Side-chain replacements in an antibody Fv against S-adenosylmethionine decarboxylase proenzyme

Target, S-adenosylmethionine decarboxylase proenzyme from Thermoprotei: MMGVVSLPRVIGKQVYGSLYECDTTVLGEQKVLEQIVRKAAEEGNMTLLDVKAWKIGDGVSIVAIVLESHITIHTWPEYNFATVDVYSCGSHTDPRKAFLYIVKELKARRYTMNEADRSSEF

Starting Fv, with heavy (H:) and light (L:) chains each numbered sequentially: VH: EVQLVQSGAEVKKPGASVKVSCKASGYDFTIHDIHWVRQAPGQGLEWIGGIFILTGATIYRRKFQGRVTMTADTSTSTVYMELSSLRSEDTAVYYCARDWVFIIDYWGQGTLVTVSS VL: DVQVTQSPSSLSASVGDRVTITCRSSQSLKENQPRDFFSWYLHKPGKAPQLLIYEVSKRASGVPDRFSGSGSGTDFTLTISSLQPEDFATYYCMQLYDHIYTFGQGTKVEIK

Backbone model:
């Protein structure tokens, strides 16, 4: 009766972009940015495992490992600029919501948002 | 269950100030922002401004700049909106609302503020 | 400031009618933002506003499929494909631009 065979699938959902005209007072604040990343993971329904953050000059670089993959933020306060990447392998997650949370909290007046489907079947 | 419960109705004279409270429950208060919207009798909805709970930063519509102050108390999960130098045209129902990442999804029950001599 | 013009200001309709409400913004959303954050709300006297549509065309949880949204740039439309008794209310569009929220003037939908 049945002729359909399901194939194994690995989910890969990536949302990334550049944030312009951000709030400068936030872009240099490592502690605030770490809180933003933690909250972004929660908004994306992701499980945060670890956060590594480094202040470089006036800017901050953050890489968060989530169970489902990663979130990154890199800031350039001198240009009111940041880059954000959210990548998730979990079908239950919402990386778009996590990305937009970061856009909102950094108060970016202009931004790009790119979405990539990196899912594979075997 | 997300809930926003506002303080009760107020009657004020012109020139006074009013402070309306909005207590939030059912979610992590510090993640989502709170906005205030009003509706005067016979008029449409009018956005007043919002507060970013995590940082305490505020954004107000230009016409309210200088007359409105929004604050948050994270220990009680409560946002306050204070509007000063009241006039009769400030008579309205005032709503607080949750901003879930650019989506205003839950609203308080509204607080009637009446400004009359 | 961004201005959002909503039309019509009121309309009369019967149960089963198709209803269309439009909003026009003075500011194109696509110039500075990759997504149109444009929403529609339903408001009945004595109740808080209720979210119907967000991000132009996405229905909020529990909203029937007779409600649909469309548009881009400066022009946006809410359509009710077959009006029901519970749909008589005032409808508002709302635009988010540069962290500022701007409502249209409202459209009162009344029973004919």
């Amino acid at each position: 009766m049945m002729g359909v065979v399901s194939l194994p699938r690995v989910i890969g959902k990536q949302v990334y972009g550049s944030l312009y005209e951000c709030d400068t007072t936030v872009l240099g604040e490592q502690k605030v940015l770490e809180q933003i990343v933690r909250k972004a993971a929660e908004e994306g329904n992701m499980t945060l495992l670890d956060v590594k953050a480094w202040k470089i000059g006036d800017g901050v670089s953050i890489v968060a490992i989530v169970l489902e993959s990663h979130i990154t933020i890199h800031t350039w306060p001198e240009y009111n600029f940041a880059t954000v990447d959210v990548y998730s392998c979990g079908s239950h997650t919402d990386p778009r919501k996590a990305f937009l949370y970061i856009v909102k909290e950094l108060k970016a007046r202009r931004y790009t948002m790119n979405e990539a489907d990196r899912s594979s079947e075997f | 269950e997300v809930q926003l419960v506002q303080s009760g109705a107020e009657v004020k004279k012109p020139g006074a100030s009013v402070k309306v409270s909005c207590k939030a429950s059912g979610y992590d208060f510090t993640i989502h922002d709170i906005h205030w919207v009003r509706q005067a009798p016979g008029q449409g909805l009018e956005w007043i401004g919002g507060i970013f709970i995590l940082t305490g930063a505020t954004i107000y519509r230009r016409k309210f700049q200088g007359r409105v102050t929004m604050t948050a108390d994270t220990s009680t999960s409560t946002v306050y909106m204070e509007l000063s130098s009241l006039r009769s045209e400030d008579t309205a129902v005032y709503y607080c609302a949750r901003d879930w990442v650019f989506i205003i999804d839950y609203w308080g029950q509204g607080t009637l503020v009446t400004v009359s001599s | 400031d961004v201005q959002v013009t909503q039309s019509p200001s009121s309309l009369s309709a019967s149960v089963g009618d198709r209803v269309t409400i439009t909003c026009r913004s003075s500011q194109s959303l696509k110039e500075n933002q990759p997504r149109d954050f444009f929403s529609w709300y339903l408001h009945k006297p004595g109740k808080a506003p209720q979210l119907l549509i967000y991000e132009v065309s996405k229905r909020a949880s529990g909203v029937p499929d007779r409600f649909s949204g469309s548009g881009s740039g400066t022009d946006f439309t809410l359509t009710i494909s077959s009006l029901q008794p519970e749909d008589f209310a005032t409808y508002y569009c709302m635009q988010l631009y540069d962290h500022i929220y701007t409502f249209g003037q409202g459209t009162k939908v009344e029973i004919k």

Every structure and outcome here is a computed prediction, not a laboratory measurement.

1. Problem: For predicted binding, is H:p.Asp28Gln in CDR-H1 an improvement or a regression from the parent sequence, the best design so far? Solution: A regression. H:Asp28 forms a salt bridge with target Lys39, though it lies near target Glu42. Glutamine yields no reliable complex, which suggests the attraction is worth the repulsion.

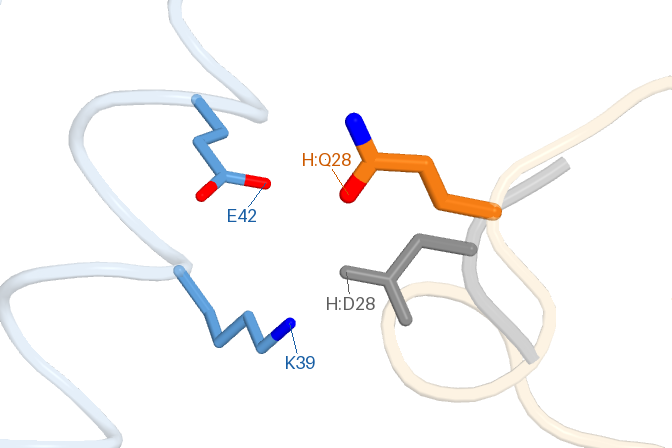
H:p.Asp28Gln, with the old side chain gray, the new one orange, and target Lys39 and Glu42 blue. The close-ups each come from a single predicted structure, whose polar contacts are dashed; the text goes by what most predictions agree on, which may be fewer bonds.

2. Problem: Is H:p.Leu54Asp in CDR-H2 a predicted upgrade or downgrade? Solution: A large downgrade. H:Leu54 rests against Gln35 on a target helix, whereas the variant cannot be placed with confidence. A short, charged side chain probably substitutes poorly for that nonpolar surface.

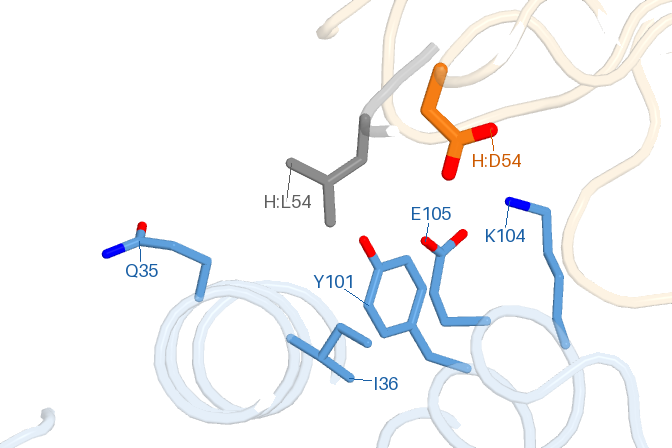
H:p.Leu54Asp with target Gln35, Ile36 and Glu105.

3. Problem: Does H:p.Ile103Pro in CDR-H3 favour or disfavour modelled binding? Solution: It strongly disfavours it. H:Ile103 only grazes target Lys97, so contacts do not explain why the complex becomes uncertain. Proline may distort the loop by restricting its backbone.

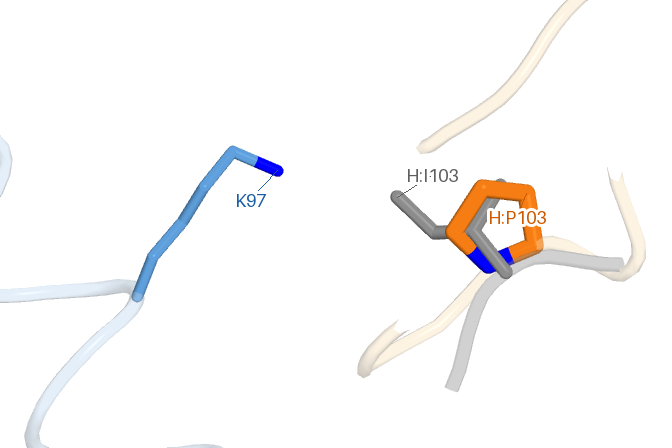
H:p.Ile103Pro with target Lys97.

4. Problem: After H:p.Phe102Gln in CDR-H3, is the binder expected to attach better? Solution: No, far less well. H:Phe102 lies against target Leu100, Val103 and Lys104, and no dependable arrangement emerges with glutamine. This largely nonpolar helical patch seems to suit a ring better than an amide.

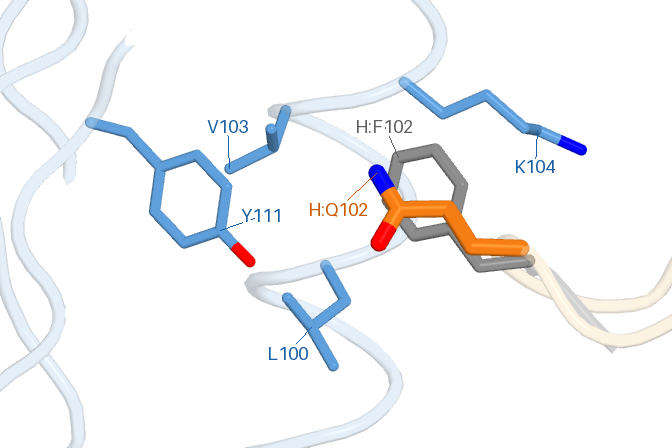
H:p.Phe102Gln with target Leu100, Val103 and Lys104.

5. Problem: With H:p.Val101Phe in CDR-H3, is computed binding tightened or loosened? Solution: Greatly loosened, by the look of it. H:Val101 nestles among target Glu43, Lys97, Leu100 and Tyr101. Phenylalanine leaves the binder's position unresolved, plausibly because the ring overfills that space.

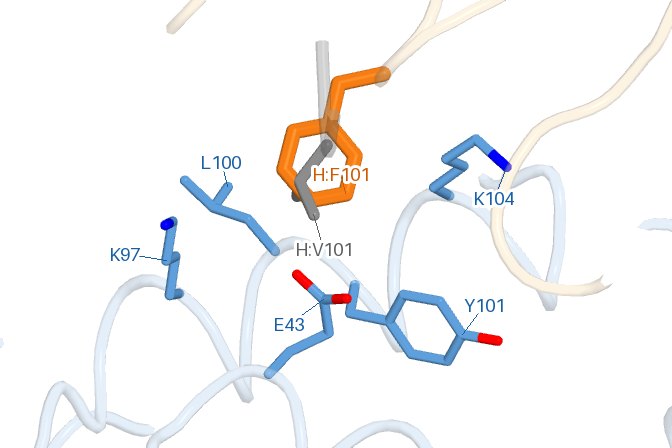
H:p.Val101Phe with target Glu43, Lys97, Leu100 and Tyr101.

6. Problem: If built, would the L:p.Glu55Gln variant be expected to outbind the parent sequence? Solution: Probably not; it would fall far short. In CDR-L2, L:Glu55 forms a salt bridge with target Arg96. Glutamine has nearly the same shape yet gives no trustworthy complex, pointing to a need for the negative charge.

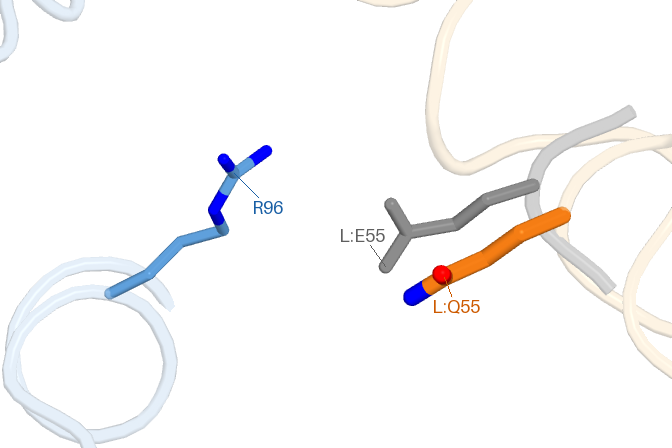
L:p.Glu55Gln with target Arg96.

7. Problem: Is H:p.Val101Trp a predicted improvement or regression? Solution: A large regression. Valine's fit between the target helices bearing Glu43 and Leu100 gives way to an uncertain placement. As with phenylalanine, excess bulk is the likely cause.

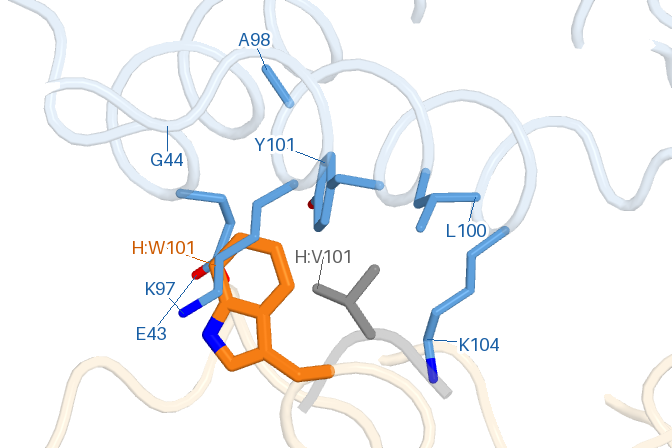
H:p.Val101Trp with target Glu43, Lys97, Leu100 and Tyr101.

8. Problem: For modelled binding, is H:p.Phe102Asp an upgrade or a downgrade? Solution: A steep downgrade. Without the ring covering target Leu100, Val103 and Lys104, the binder finds no convincing position. Even with a lysine nearby, a carboxylate apparently cannot replace nonpolar packing.

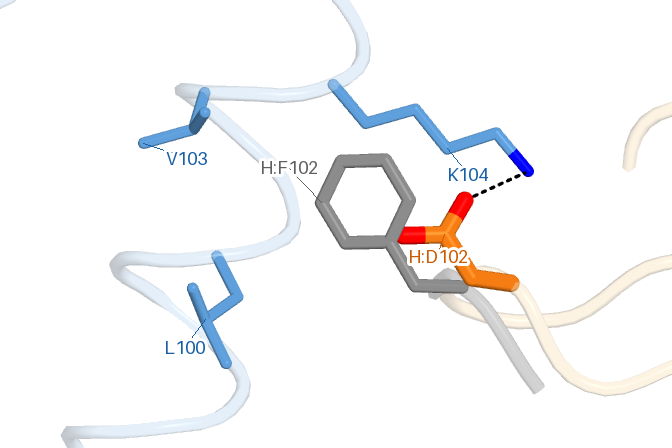
H:p.Phe102Asp with target Leu100, Val103 and Lys104.

9. Problem: Does H:p.Trp100Asp in CDR-H3 favour or disfavour predicted binding? Solution: It favours it. H:Trp100 hydrogen-bonds to target Glu43 and leans on target Lys97. Aspartate instead forms a salt bridge with that lysine, despite the glutamate's like charge nearby. A small polar partner for the lysine may suit this charged spot better than a bulky ring. This variant becomes the parent sequence.

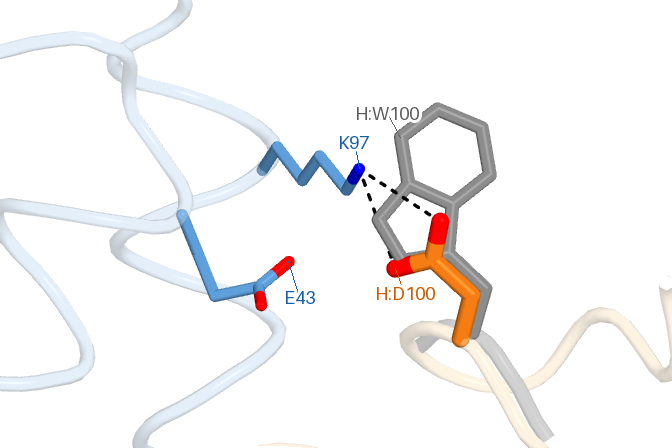
H:p.Trp100Asp with target Glu43 and Lys97.

10. Problem: After L:p.His99Tyr in CDR-L3, is the binder predicted to attach better? Solution: Yes, better. L:His99 touches target Lys107 and hydrogen-bonds to the backbone of target Ala108. Tyrosine keeps both contacts, packs against that alanine and adds a hydrogen bond to the backbone of target Val103. Elsewhere, H:Leu54 meets target Glu105. Tyrosine's longer reach probably helps it span the junction of helix and loop. The replacement is carried forward.

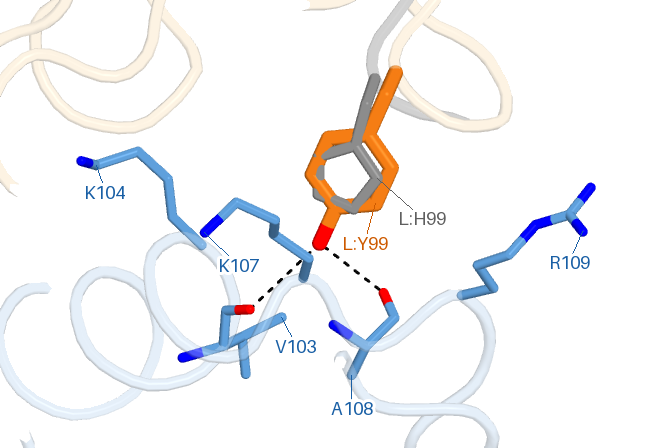
L:p.His99Tyr with target Val103, Lys107 and Ala108.

11. Problem: With H:p.Asp100Asn, is modelled binding tightened or loosened? Solution: Seemingly neither. The salt bridge to target Lys97 becomes a hydrogen bond, the repulsion from target Glu43 disappears, and H:Phe102 regains contact with target Leu100. These changes may cancel, and a charge here appears optional. The parent sequence keeps aspartate.

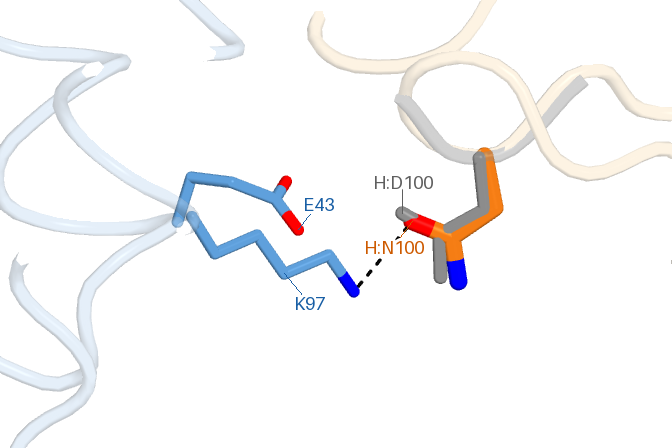
H:p.Asp100Asn with target Glu43 and Lys97.

12. Problem: Would H:p.Ile31Ala in CDR-H1 be expected to beat the parent sequence? Solution: Probably not; they would be about even. H:Ile31 touches target Lys39, Glu42, Glu43 and Tyr101, while alanine reaches only the lysine. The extra packing seems to contribute little. Isoleucine stays.

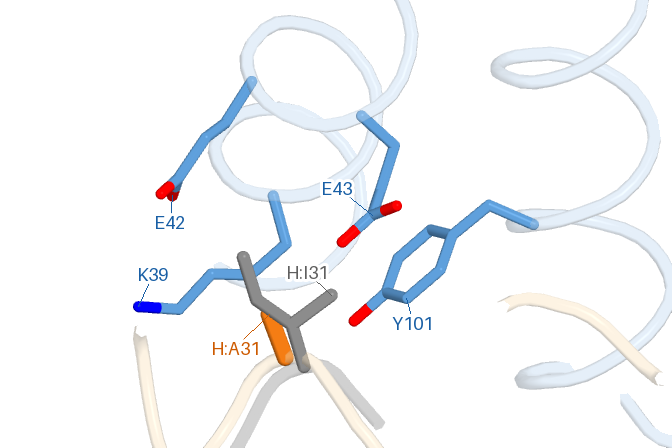
H:p.Ile31Ala with target Lys39, Glu42, Glu43 and Tyr101.

13. Problem: In computed binding, is L:p.Tyr99Gly an improvement or a regression? Solution: A severe regression. Glycine makes no lasting target contact, giving up tyrosine's packing and its hydrogen bonds to the backbone of target Val103 and Ala108. H:Leu54 also loses target Glu105, although H:Phe102 picks up target Leu100. The tyrosine appears to be an anchor, and it stays.

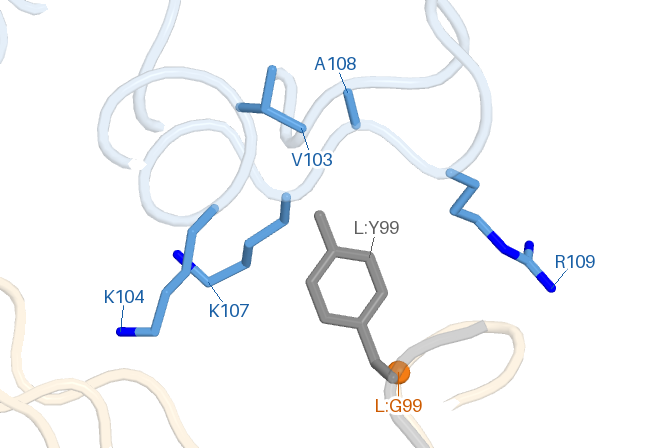
L:p.Tyr99Gly with target Val103, Lys107 and Ala108.

14. Problem: Is H:p.Ile31Thr a predicted upgrade or downgrade? Solution: Neither; a sideways move. Threonine still touches target Lys39 and Glu43 and adds a hydrogen bond to the lysine, but loses target Glu42 and Tyr101. H:Phe102 again meets target Leu100. H:Ile31 looks easy to replace, and the parent sequence stands.

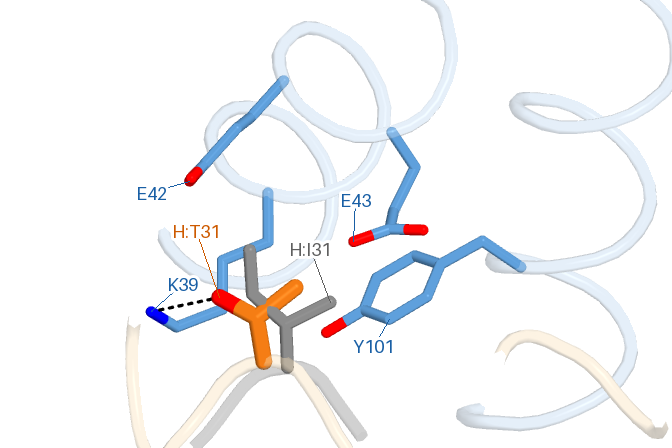
H:p.Ile31Thr with target Lys39, Glu42, Glu43 and Tyr101.

15. Problem: Does L:p.Arg35Val in CDR-L1 favour or disfavour modelled binding? Solution: It favours it. L:Arg35 lies against target Tyr111, whereas valine meets Met113 on the same target strand. L:Asn32 recovers a backbone-to-backbone hydrogen bond with target Tyr111, and L:Gln33 gains a hydrogen bond to the backbone of target Arg109. H:Phe102 gains target Val103, while H:Leu54 loses target Glu105. A compact, uncharged side chain may let the loop settle along the strand. This variant becomes the parent sequence.

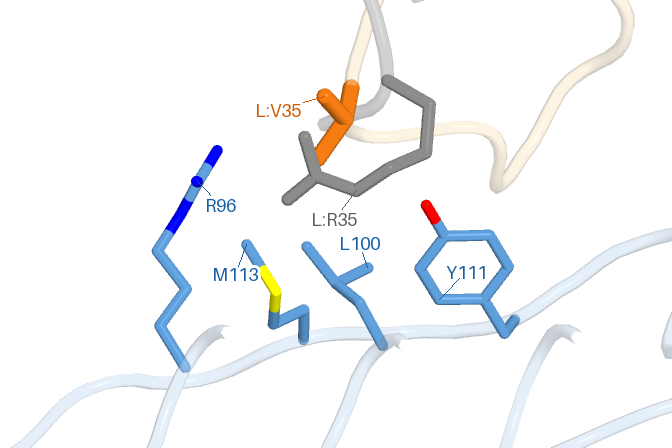
L:p.Arg35Val with target Tyr111 and Met113.

16. Problem: After H:p.Ile31Ser, is the binder expected to attach better? Solution: No, about as before. Isoleucine's packing against target Lys39 and Glu42 is exchanged for a hydrogen bond to the lysine, and H:Asp99 gains a salt bridge with target Lys104. Bulk again seems unnecessary here. The replacement is not kept.

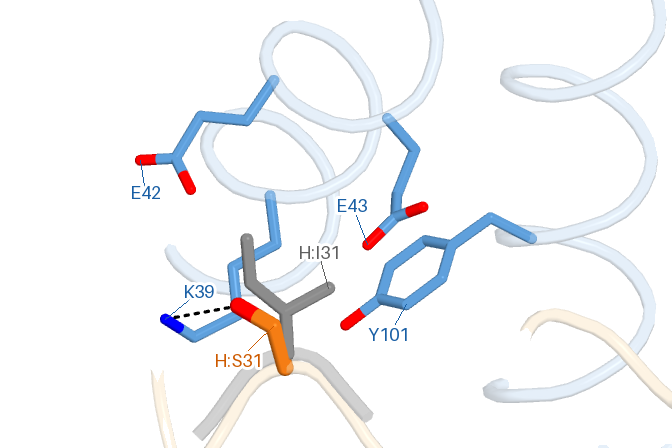
H:p.Ile31Ser with target Lys39, Glu42, Glu43 and Tyr101.

The best design overall combines H:p.Trp100Asp, L:p.His99Tyr and L:p.Arg35Val. Its interface is confidently modelled, and it is predicted to bind far better than the starting Fv.

Final sequence: VH: EVQLVQSGAEVKKPGASVKVSCKASGYDFTIHDIHWVRQAPGQGLEWIGGIFILTGATIYRRKFQGRVTMTADTSTSTVYMELSSLRSEDTAVYYCARDDVFIIDYWGQGTLVTVSS VL: DVQVTQSPSSLSASVGDRVTITCRSSQSLKENQPVDFFSWYLHKPGKAPQLLIYEVSKRASGVPDRFSGSGSGTDFTLTISSLQPEDFATYYCMQLYDYIYTFGQGTKVEIK

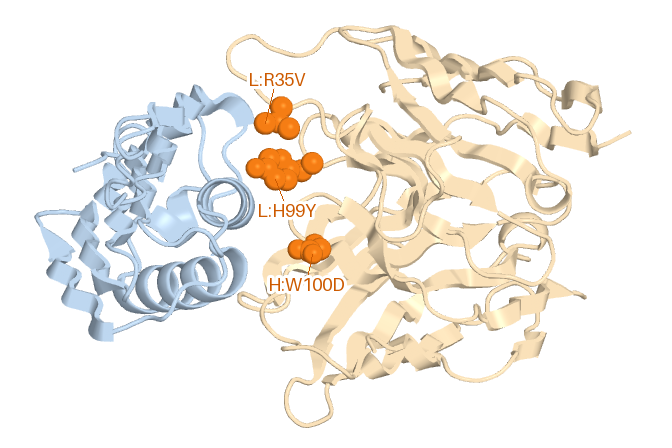
The whole final complex, with the target pale blue, the binder pale orange and side chains that differ from the start as orange spheres.

Against the target's helices, the predictions favour well-fitted nonpolar side chains: compact H:Val101, aromatic H:Phe102 and aliphatic H:Leu54. They favour acidic partners for target Arg96 and Lys39, supplied by L:Glu55 and H:Asp28, while either H:Asp100 or H:Asn100 serves beside target Lys97. Along the target's loop and strand, they prefer L:Tyr99, whose side chain reaches the target backbone, and a small nonpolar L:Val35 against target Met113. H:Ile31 can give way to alanine, threonine or serine with little change.

The predictions argue against large rings in place of H:Val101, polar or charged substitutes for H:Phe102, aspartate for H:Leu54 and proline for H:Ile103. They also disfavour neutralizing L:Glu55 or H:Asp28, or removing the side chain of L:Tyr99.